# Side-chain changes in a nanobody designed against a glutaredoxin domain

The target was a glutaredoxin domain-containing protein from Pentapetalae.

Target sequence: MQTPTPTKVHELVAENTVIVFGQRGCCMCYVMKLLLLGLGVNPAIFGLDDGDVEDVSNELLKISGESSVELPVVFVGGKLFGGLERLMAMHITGELVPILKEAKALWL

Starting nanobody, numbered sequentially along the chain: QVQLQESGGGLVQAGGSLRLSCAASGSAVSDYYTTWYRQAPGKQREWVATMNRRGRVIYASSVEGRFTLSRDNAKNTVYLQMNSLKPEDTAVYYCNLSDKSDDYWGQGTQVTVSS

Predicted complex (target, then binder):
């Protein structure tokens, strides 16, 4: 039996089709939100206090399977997509919208 | 009040399959997040998969593509179908139902994968 933590990250990822994790006050999170809103997607934003960063990052790694995570990051359809650089690059190449549609985050 | 009973564990050779069941009483499984955890001897409990109340599932990367979490509301039971099993999947598997205020656990079922 385990003691529950105040926040269960895997439940947040399961609940929200698009969710951004970042430190509270992070300007890159705001830019990611604006980009997604411009495409018609309103992401959930989970802002981390400094004391939570390690614990939440460890949970995110269990979901993604990566060896490290650099905040901020966005999860789409329960899978790690990437940070702002990846989001912008995939948008510029026209690949982001199809990914959002496959995850049922965008309806056209 | 909510009681959970896991079943379906056992001994299986690597590459084999098992289906774990978690039968609930006292409340509907669809009212909770349903999570499977596992714990190997001497290790910390490891998250395996979570289903939200609407039925969306996410998996730990170590099991994705091999395990499938599903739910049968009529039987008030959730299932973990485990395929392509590896020796490192050996553990006691625990079913968990949780919401904002409640956190219910089963007693666990042993899965042993031999090479």
């Amino acid at each position: 039996m385990q003691t529950p933590t105040p926040t269960k990250v895997h439940e947040l990822v399961a609940e929200n089709t698009v969710i951004v994790f970042g430190q509270r006050g992070c300007c890159m999170c705001y830019v990611m939100k604006l980009l997604l809103l411009g495409l018609g997607v309103n992401p959930a934003i989970f802002g981390l206090d400094d004391g939570d960063v390690e614990d939440v990052s460890n949970e995110l790694l269990k979901i993604s399977g990566e060896s490290s995570v650099e905040l901020p990051v966005v999860f789409v359809g329960g899978k790690l997509f990437g940070g702002l650089e990846r989001l912008m690059a995939m948008h510029i190449t026209g690949e982001l919208v199809p990914i959002l549609k496959e995850a049922k985050a965008l309806w056209l | 009040q909510v009681q959970l009973q896991e079943s379906g564990g056992g001994l299986v050779q690597a590459g084999g399959s098992l289906r774990l069941s978690c039968a609930a009483s006292g409340s509907a499984v669809s009212d909770y997040y349903t999570t499977w955890y596992r714990q190997a001897p001497g290790k910390q409990r490891e998250w395996v998969a979570t289903m939200n109340r609407r039925g969306r599932v996410i998996y730990a990367s170590s099991v994705e593509g091999r395990f499938t979490l599903s739910r049968d509301n009529a039987k008030n039971t959730v299932y973990l179908q485990m395929n392509s099993l590896k020796p490192e999947d050996t553990a006691v598997y625990y079913c968990n139902l949780s919401d904002k205020s409640d956190d219910y656990w089963g007693q666990g079922t042993q899965v042993t994968v031999s090479s």

All structures and binding outcomes here were predicted by computation, and none was measured.

## Trial 1: Y33R + Y59M

As for Y33R + Y59M, the binder ended up with about the same predicted binding, and the starting design was retained. In CDR1, Tyr33 had rested against the target's Glu11 and hydrogen-bonded to Glu15. Arg33 formed salt bridges with both of these helical residues, while position 59 in CDR2 stayed peripheral. The binder's Thr50 lost its packing on His10 and Ser98 its bond to Glu11, which may have offset the new charge pairing.

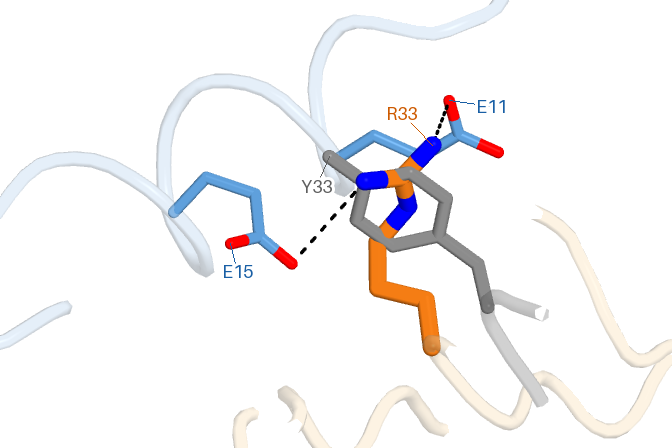
Y33R beside target Glu11 and Glu15, with the old side chain gray, the new one orange and target residues blue. The close-ups each come from a single predicted structure, whose polar contacts are dashed; the text follows the consensus of the predictions, so the two can differ.

## Trial 2: T50N + N96S

As a variant of the starting design, T50N + N96S was predicted to be a far weaker binder and was dropped. Thr50 in CDR2 had packed against the target's His10, while Asn96 in CDR3 had only grazed Lys8. The variant could not be placed reliably on the target, leaving the responsible change unknown.

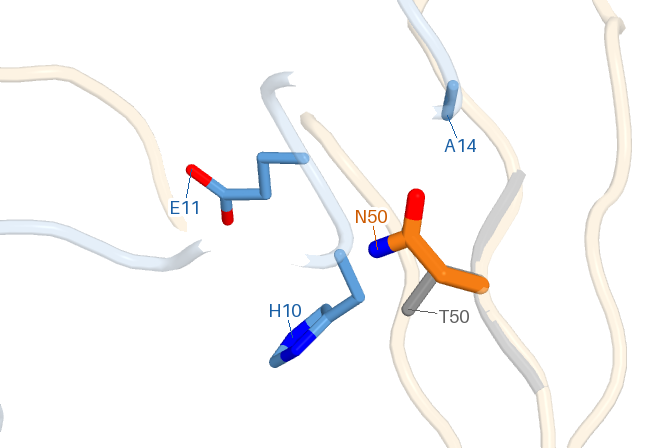
T50N, laid onto the earlier design's pose, near target His10, Glu11 and Ala14.

## Trial 3: R56Q

R56Q yielded a looser binder in the prediction and was not kept. Arg56 in CDR2 had lain against the target's Ala14, hydrogen-bonding to its backbone and to Thr17 in the following loop. Glutamine is shorter and uncharged and may have been unable to do the same, although its binding arrangement was too uncertain to tell.

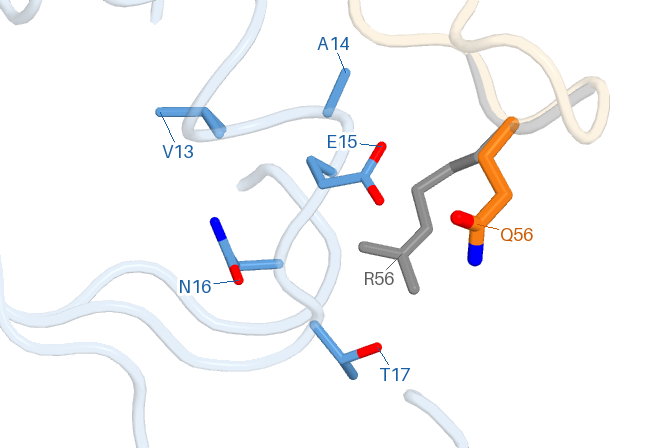
R56Q, laid onto the earlier design's pose, near target Val13 through Thr17.

## Trial 4: T35N

Applied to the starting design, T35N favored predicted binding and became the best design so far. Thr35 in CDR1 had only brushed the target's His10. Asn35 hydrogen-bonded to Glu11, and the binder's Thr50 also came to pack on that glutamate. Asparagine reaches farther than threonine, which probably brought a hydrogen-bond donor within range of the carboxylate.

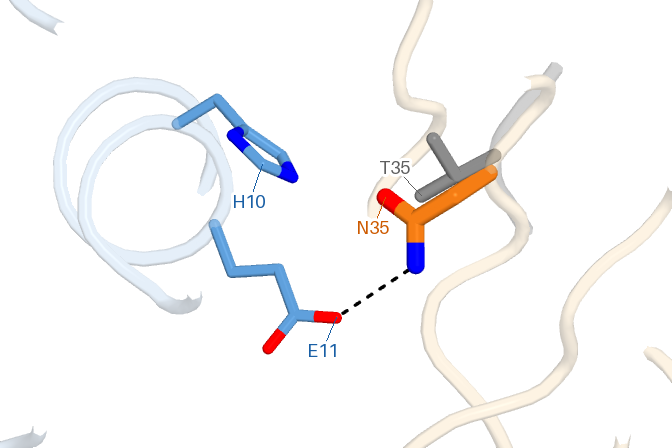
T35N beside target His10 and Glu11.

## Trial 5: R54A + R56K

With R54A + R56K, the binder ended up binding worse in the model, and neither change was kept. Arg54 in CDR2 had made a salt bridge with the target's Glu15 and a hydrogen bond to its backbone, whereas alanine made no lasting contact. Arg56, which in this design packed on Gly77, became a lysine that only skimmed the surface. Either loss could have contributed.

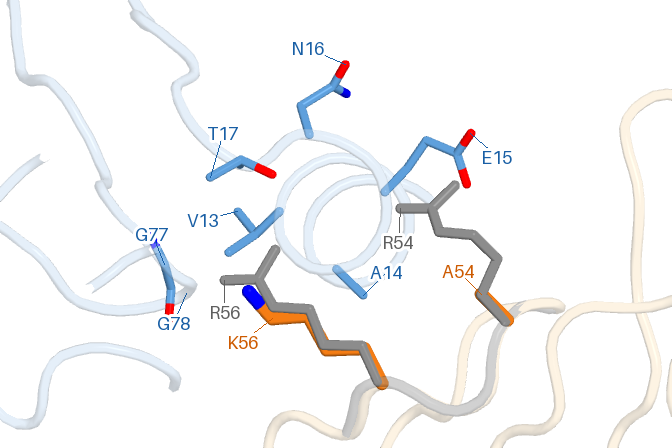
R56K and R54A near target Val13 through Thr17, Gly77 and Gly78.

## Trial 6: Y33V + R54H

As a variant of the best design so far, Y33V + R54H was a stronger predicted binder and took its place. Val33 kept the packing on the target's Glu11 and Glu15 without tyrosine's hydrogen bond, and His54 gave up arginine's hold on Glu15.

Those losses did not explain the gain, but shifts nearby offered a clue. The binder's Thr50 moved from His10 and Glu11 to Ala14, Asn52 gained packing on Glu15, and Ile58 reached Gly78. The smaller side chains may together have let CDR2 settle more comfortably.

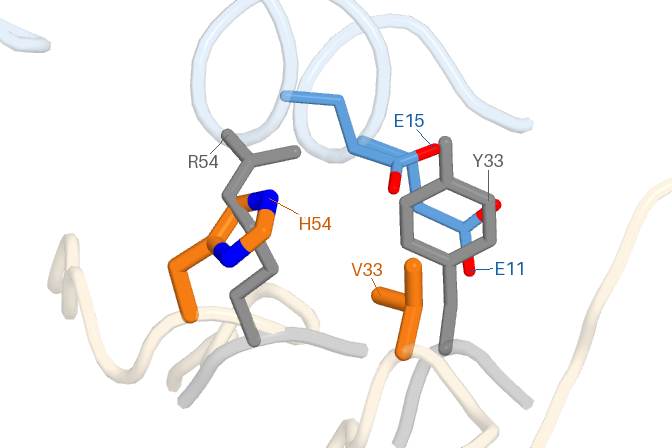
Y33V and R54H beside target Glu11 and Glu15.

## Trial 7: D103P

D103P yielded a binder predicted to be about equivalent to the best design so far, which was retained. Asp103 in CDR3 had formed a salt bridge with the target's Lys8, a residue that proline hardly reached. The pair apparently contributed little, as is common for salt bridges exposed to water.

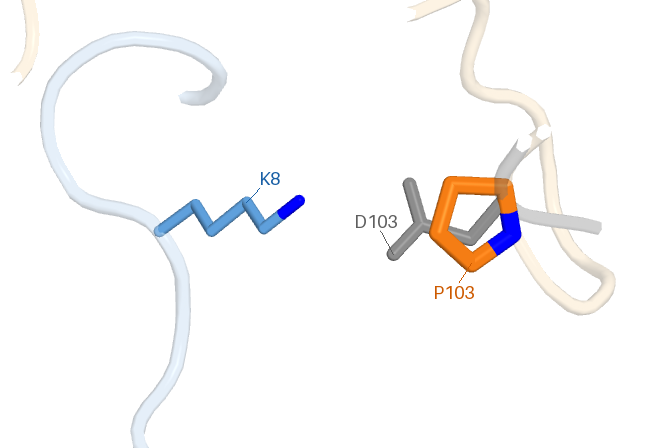
D103P beside target Lys8.

## Trial 8: N52A + N96K

Applied to the best design so far, N52A + N96K favored modelled binding, and both changes were carried forward. Ala52 in CDR2 lost asparagine's hydrogen bond to the backbone of the target's Ala14 but still packed on Ala14 and Glu15. Lys96 turned a marginal contact into a salt bridge with Glu11.

Elsewhere in the binder, the Arg53 backbone gained a hydrogen bond to Glu15, Trp47 packed on Lys62 and Thr50 returned to Glu11, while Tyr37 left His10. Closer seating of CDR2 and the new charge pair were both plausible causes.

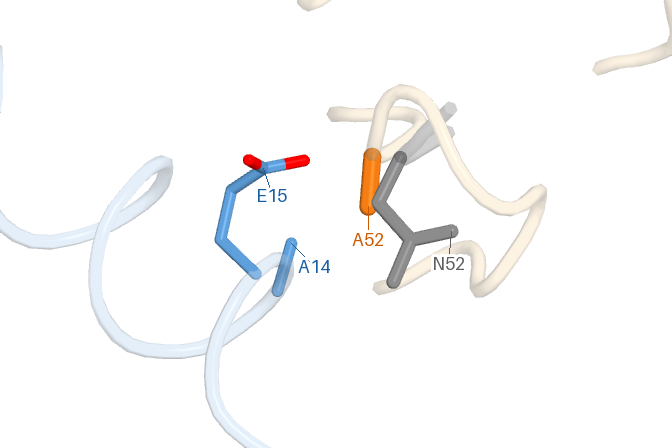
N52A beside target Ala14 and Glu15.

## Trial 9: A52N

As for the reversal A52N, the binder ended up with far worse predicted binding, so alanine stayed. Asn52 recovered its hydrogen bond to the target's Ala14 backbone. However, the Arg53 backbone lost its bond to Glu15, and His54 lost the bonds it had by then formed to the backbone of Ala14 and Glu15.

This single change showed that Ala52 mattered with Lys96 present. A small residue probably left its neighbors room to reach the end of the target's helix, which was worth more than a hydrogen bond of its own.

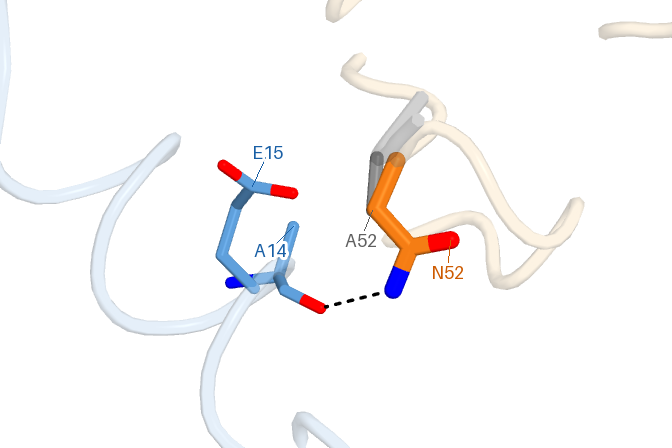
A52N beside target Ala14 and Glu15.

## Trial 10: R53Y

The R53Y variant was a weaker predicted binder and was set aside. Arg53 in CDR2 had held the target's Glu15 through both its backbone and a salt bridge. Tyrosine preserved the backbone bond and packed on Glu15, but the charge pair disappeared, as did the bond from the binder's His54 to Ala14. Aromatic packing seemed a poor substitute for arginine beside this carboxylate.

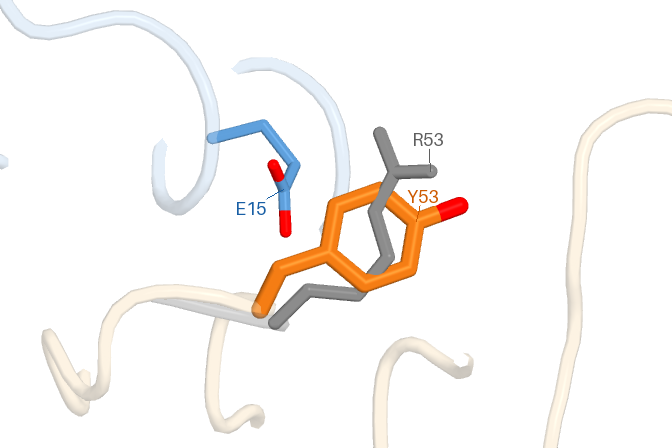
R53Y beside target Glu15.

## Trial 11: V33M + T50Y

V33M + T50Y yielded a far looser binder in the prediction and was discarded. Met33 scarcely met the target's Glu11 and Glu15, on which valine had packed. Tyr50 kept threonine's packing on Glu11 and Ala14, extended it to His10 and hydrogen-bonded to Glu15.

The binder's Asn35 and Trp47 gained bonds to His10, but Ala52 lifted off Ala14 and Glu15, and Trp47 left Lys62. The added bulk may have propped the surfaces apart, although neither change was tried alone.

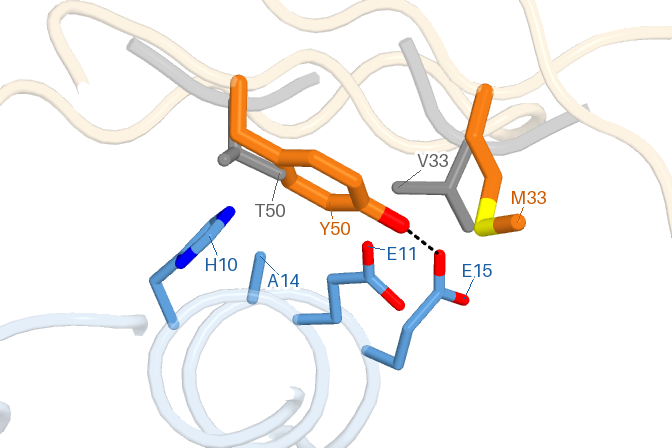
T50Y and V33M near target His10, Glu11, Ala14 and Glu15.

## Trial 12: V33A + H54G

Applied to the best design so far, V33A + H54G disfavored predicted binding and was not adopted. Ala33 still packed on the target's Glu11 but no longer on Glu15, and Gly54 lost histidine's packing and its bonds to the target backbone. The binder's Thr50 also left Ala14, and the Arg53 backbone released Glu15. Trimming both positions probably removed useful contact, and glycine may have made the loop more flexible.

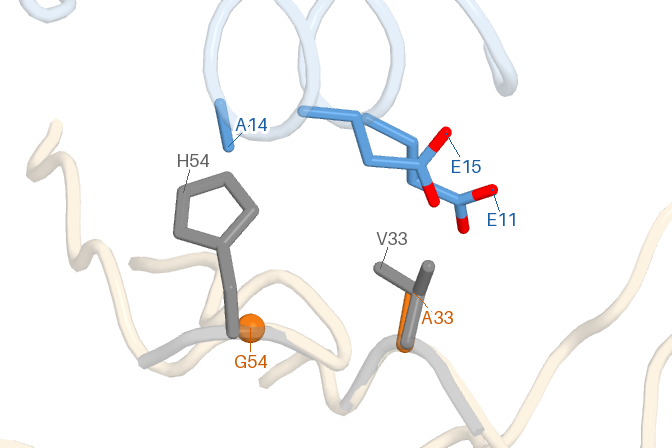
V33A and H54G near target Glu11, Ala14 and Glu15.

## Trial 13: R56I + S98K

With R56I + S98K, the binder ended up binding about as well as before in the model, and the best design so far stood. Ile56 packed only on the target's Gly77, giving up arginine's contacts with Ala14 and Thr17. In CDR3, Lys98 traded serine's hydrogen bond to Glu11 for packing on it and a bond to the Thr5 backbone.

The binder's Ser101 also bonded to Thr5, and Tyr37 regained His10, while Trp47 left Lys62. These gains and losses may have cancelled, so the trial did not show that Arg56 was dispensable.

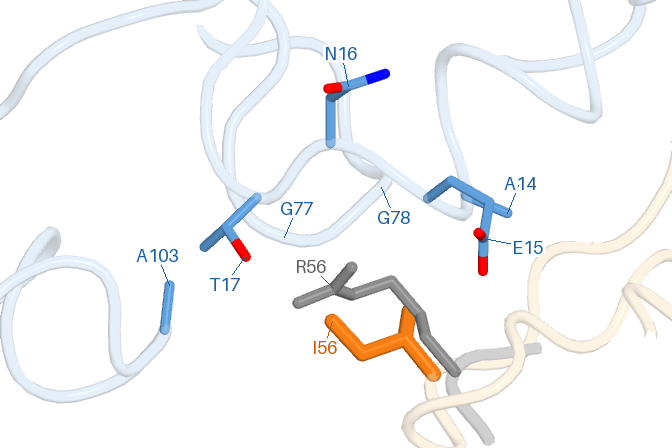
R56I near target Ala14 through Thr17, Gly77, Gly78 and Ala103.

## Trial 14: R53N + D103S

As a variant of the best design so far, R53N + D103S was a weaker predicted binder and was dropped. Neither new residue kept a stable contact, so the salt bridges to the target's Glu15 and Lys8 vanished, along with that between the binder's Lys96 and Glu11. Since proline had earlier been tolerated at position 103, the loss of Arg53 was the likelier cause.

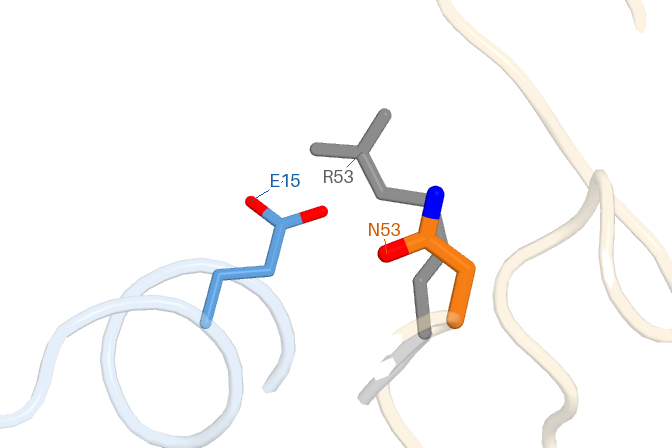
R53N beside target Glu15.

## Trial 15: N35Y + A52N

N35Y + A52N yielded a far looser predicted binder and was not kept. Asn35 had bonded to the target's Glu11, and Ala52 had packed on Ala14 and Glu15, but no dependable arrangement emerged for their replacements. A52N alone had already caused a large loss, so little could be concluded about Tyr35.

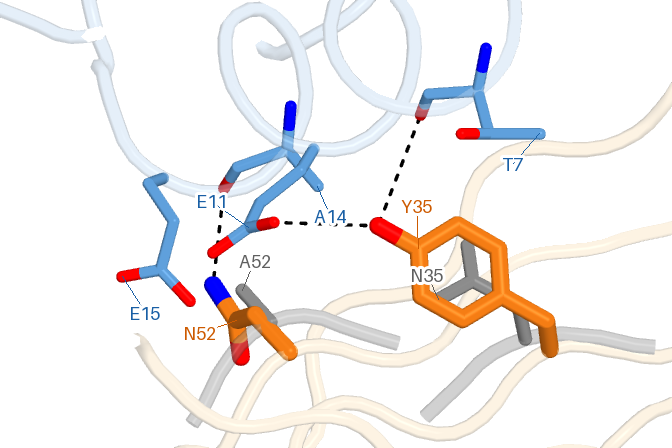
A52N and N35Y near target Thr7, Glu11, Ala14 and Glu15.

## Trial 16: N35R + R53K

Applied to the best design so far, N35R + R53K disfavored predicted binding and was set aside. Arg35 replaced asparagine's hydrogen bond to the target's Glu11 with a salt bridge and reached the Thr7 backbone. However, the binder's Lys96 lost its own bridge to Glu11, suggesting competition, and Thr50 lost its packing. Lys53 kept the backbone bond to Glu15 but, despite its charge, not the salt bridge.

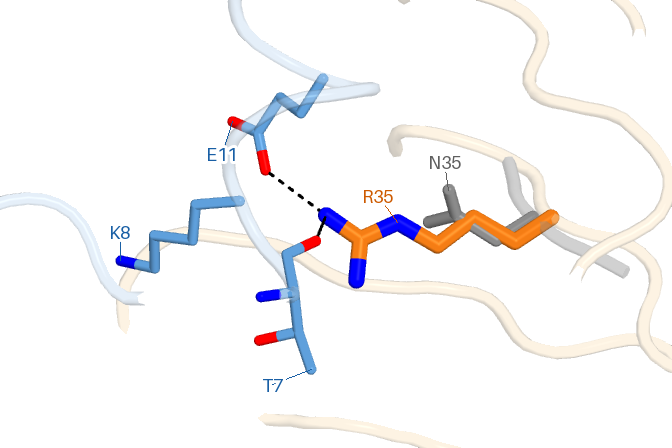
N35R near target Thr7, Lys8 and Glu11.

## The final design

The best design overall came from trial 8 and carried Y33V + T35N + N52A + R54H + N96K. It was predicted to bind far better than the starting nanobody, with a confidently modelled interface.

Final sequence: QVQLQESGGGLVQAGGSLRLSCAASGSAVSDYVTNWYRQAPGKQREWVATMARHGRVIYASSVEGRFTLSRDNAKNTVYLQMNSLKPEDTAVYYCKLSDKSDDYWGQGTQVTVSS

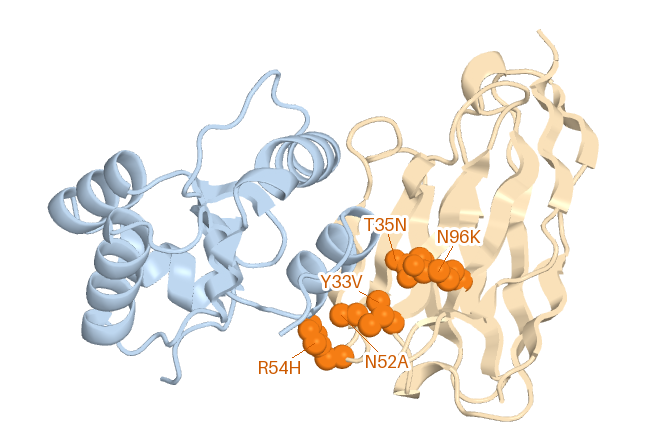
The whole final complex, with the target pale blue, the binder pale orange and the side chains that differ from the start shown as orange spheres.

## What the predictions favored

The predictions favored a close fit against the target helix bearing Glu11, Ala14 and Glu15. Glu11 was served by a compact hydrogen-bond donor, the binder's Asn35, together with Lys96 and Ser98. Glu15 was best paired with Arg53, while His54 and Arg56 bonded to the target backbone at the end of the helix. Modest side chains suited the packing between them: Val33, Thr50 and, most clearly, Ala52.

The binder's Trp47, Ile58, Ser61 and Glu64, never varied, extended the interface over the target's His10, Lys62, Ile63 and Lys79. The salt bridge from Asp103 to Lys8 appeared optional.

Among single changes, the predictions disfavored Asn52 in the final background, Tyr53 and Gln56. Paired changes also argued against enlarging positions 33 and 50 together, trimming 33 and 54 together, and perhaps crowding Glu11 with another positive charge. A new hydrogen bond or salt bridge tended not to help when neighboring residues lost their own contacts.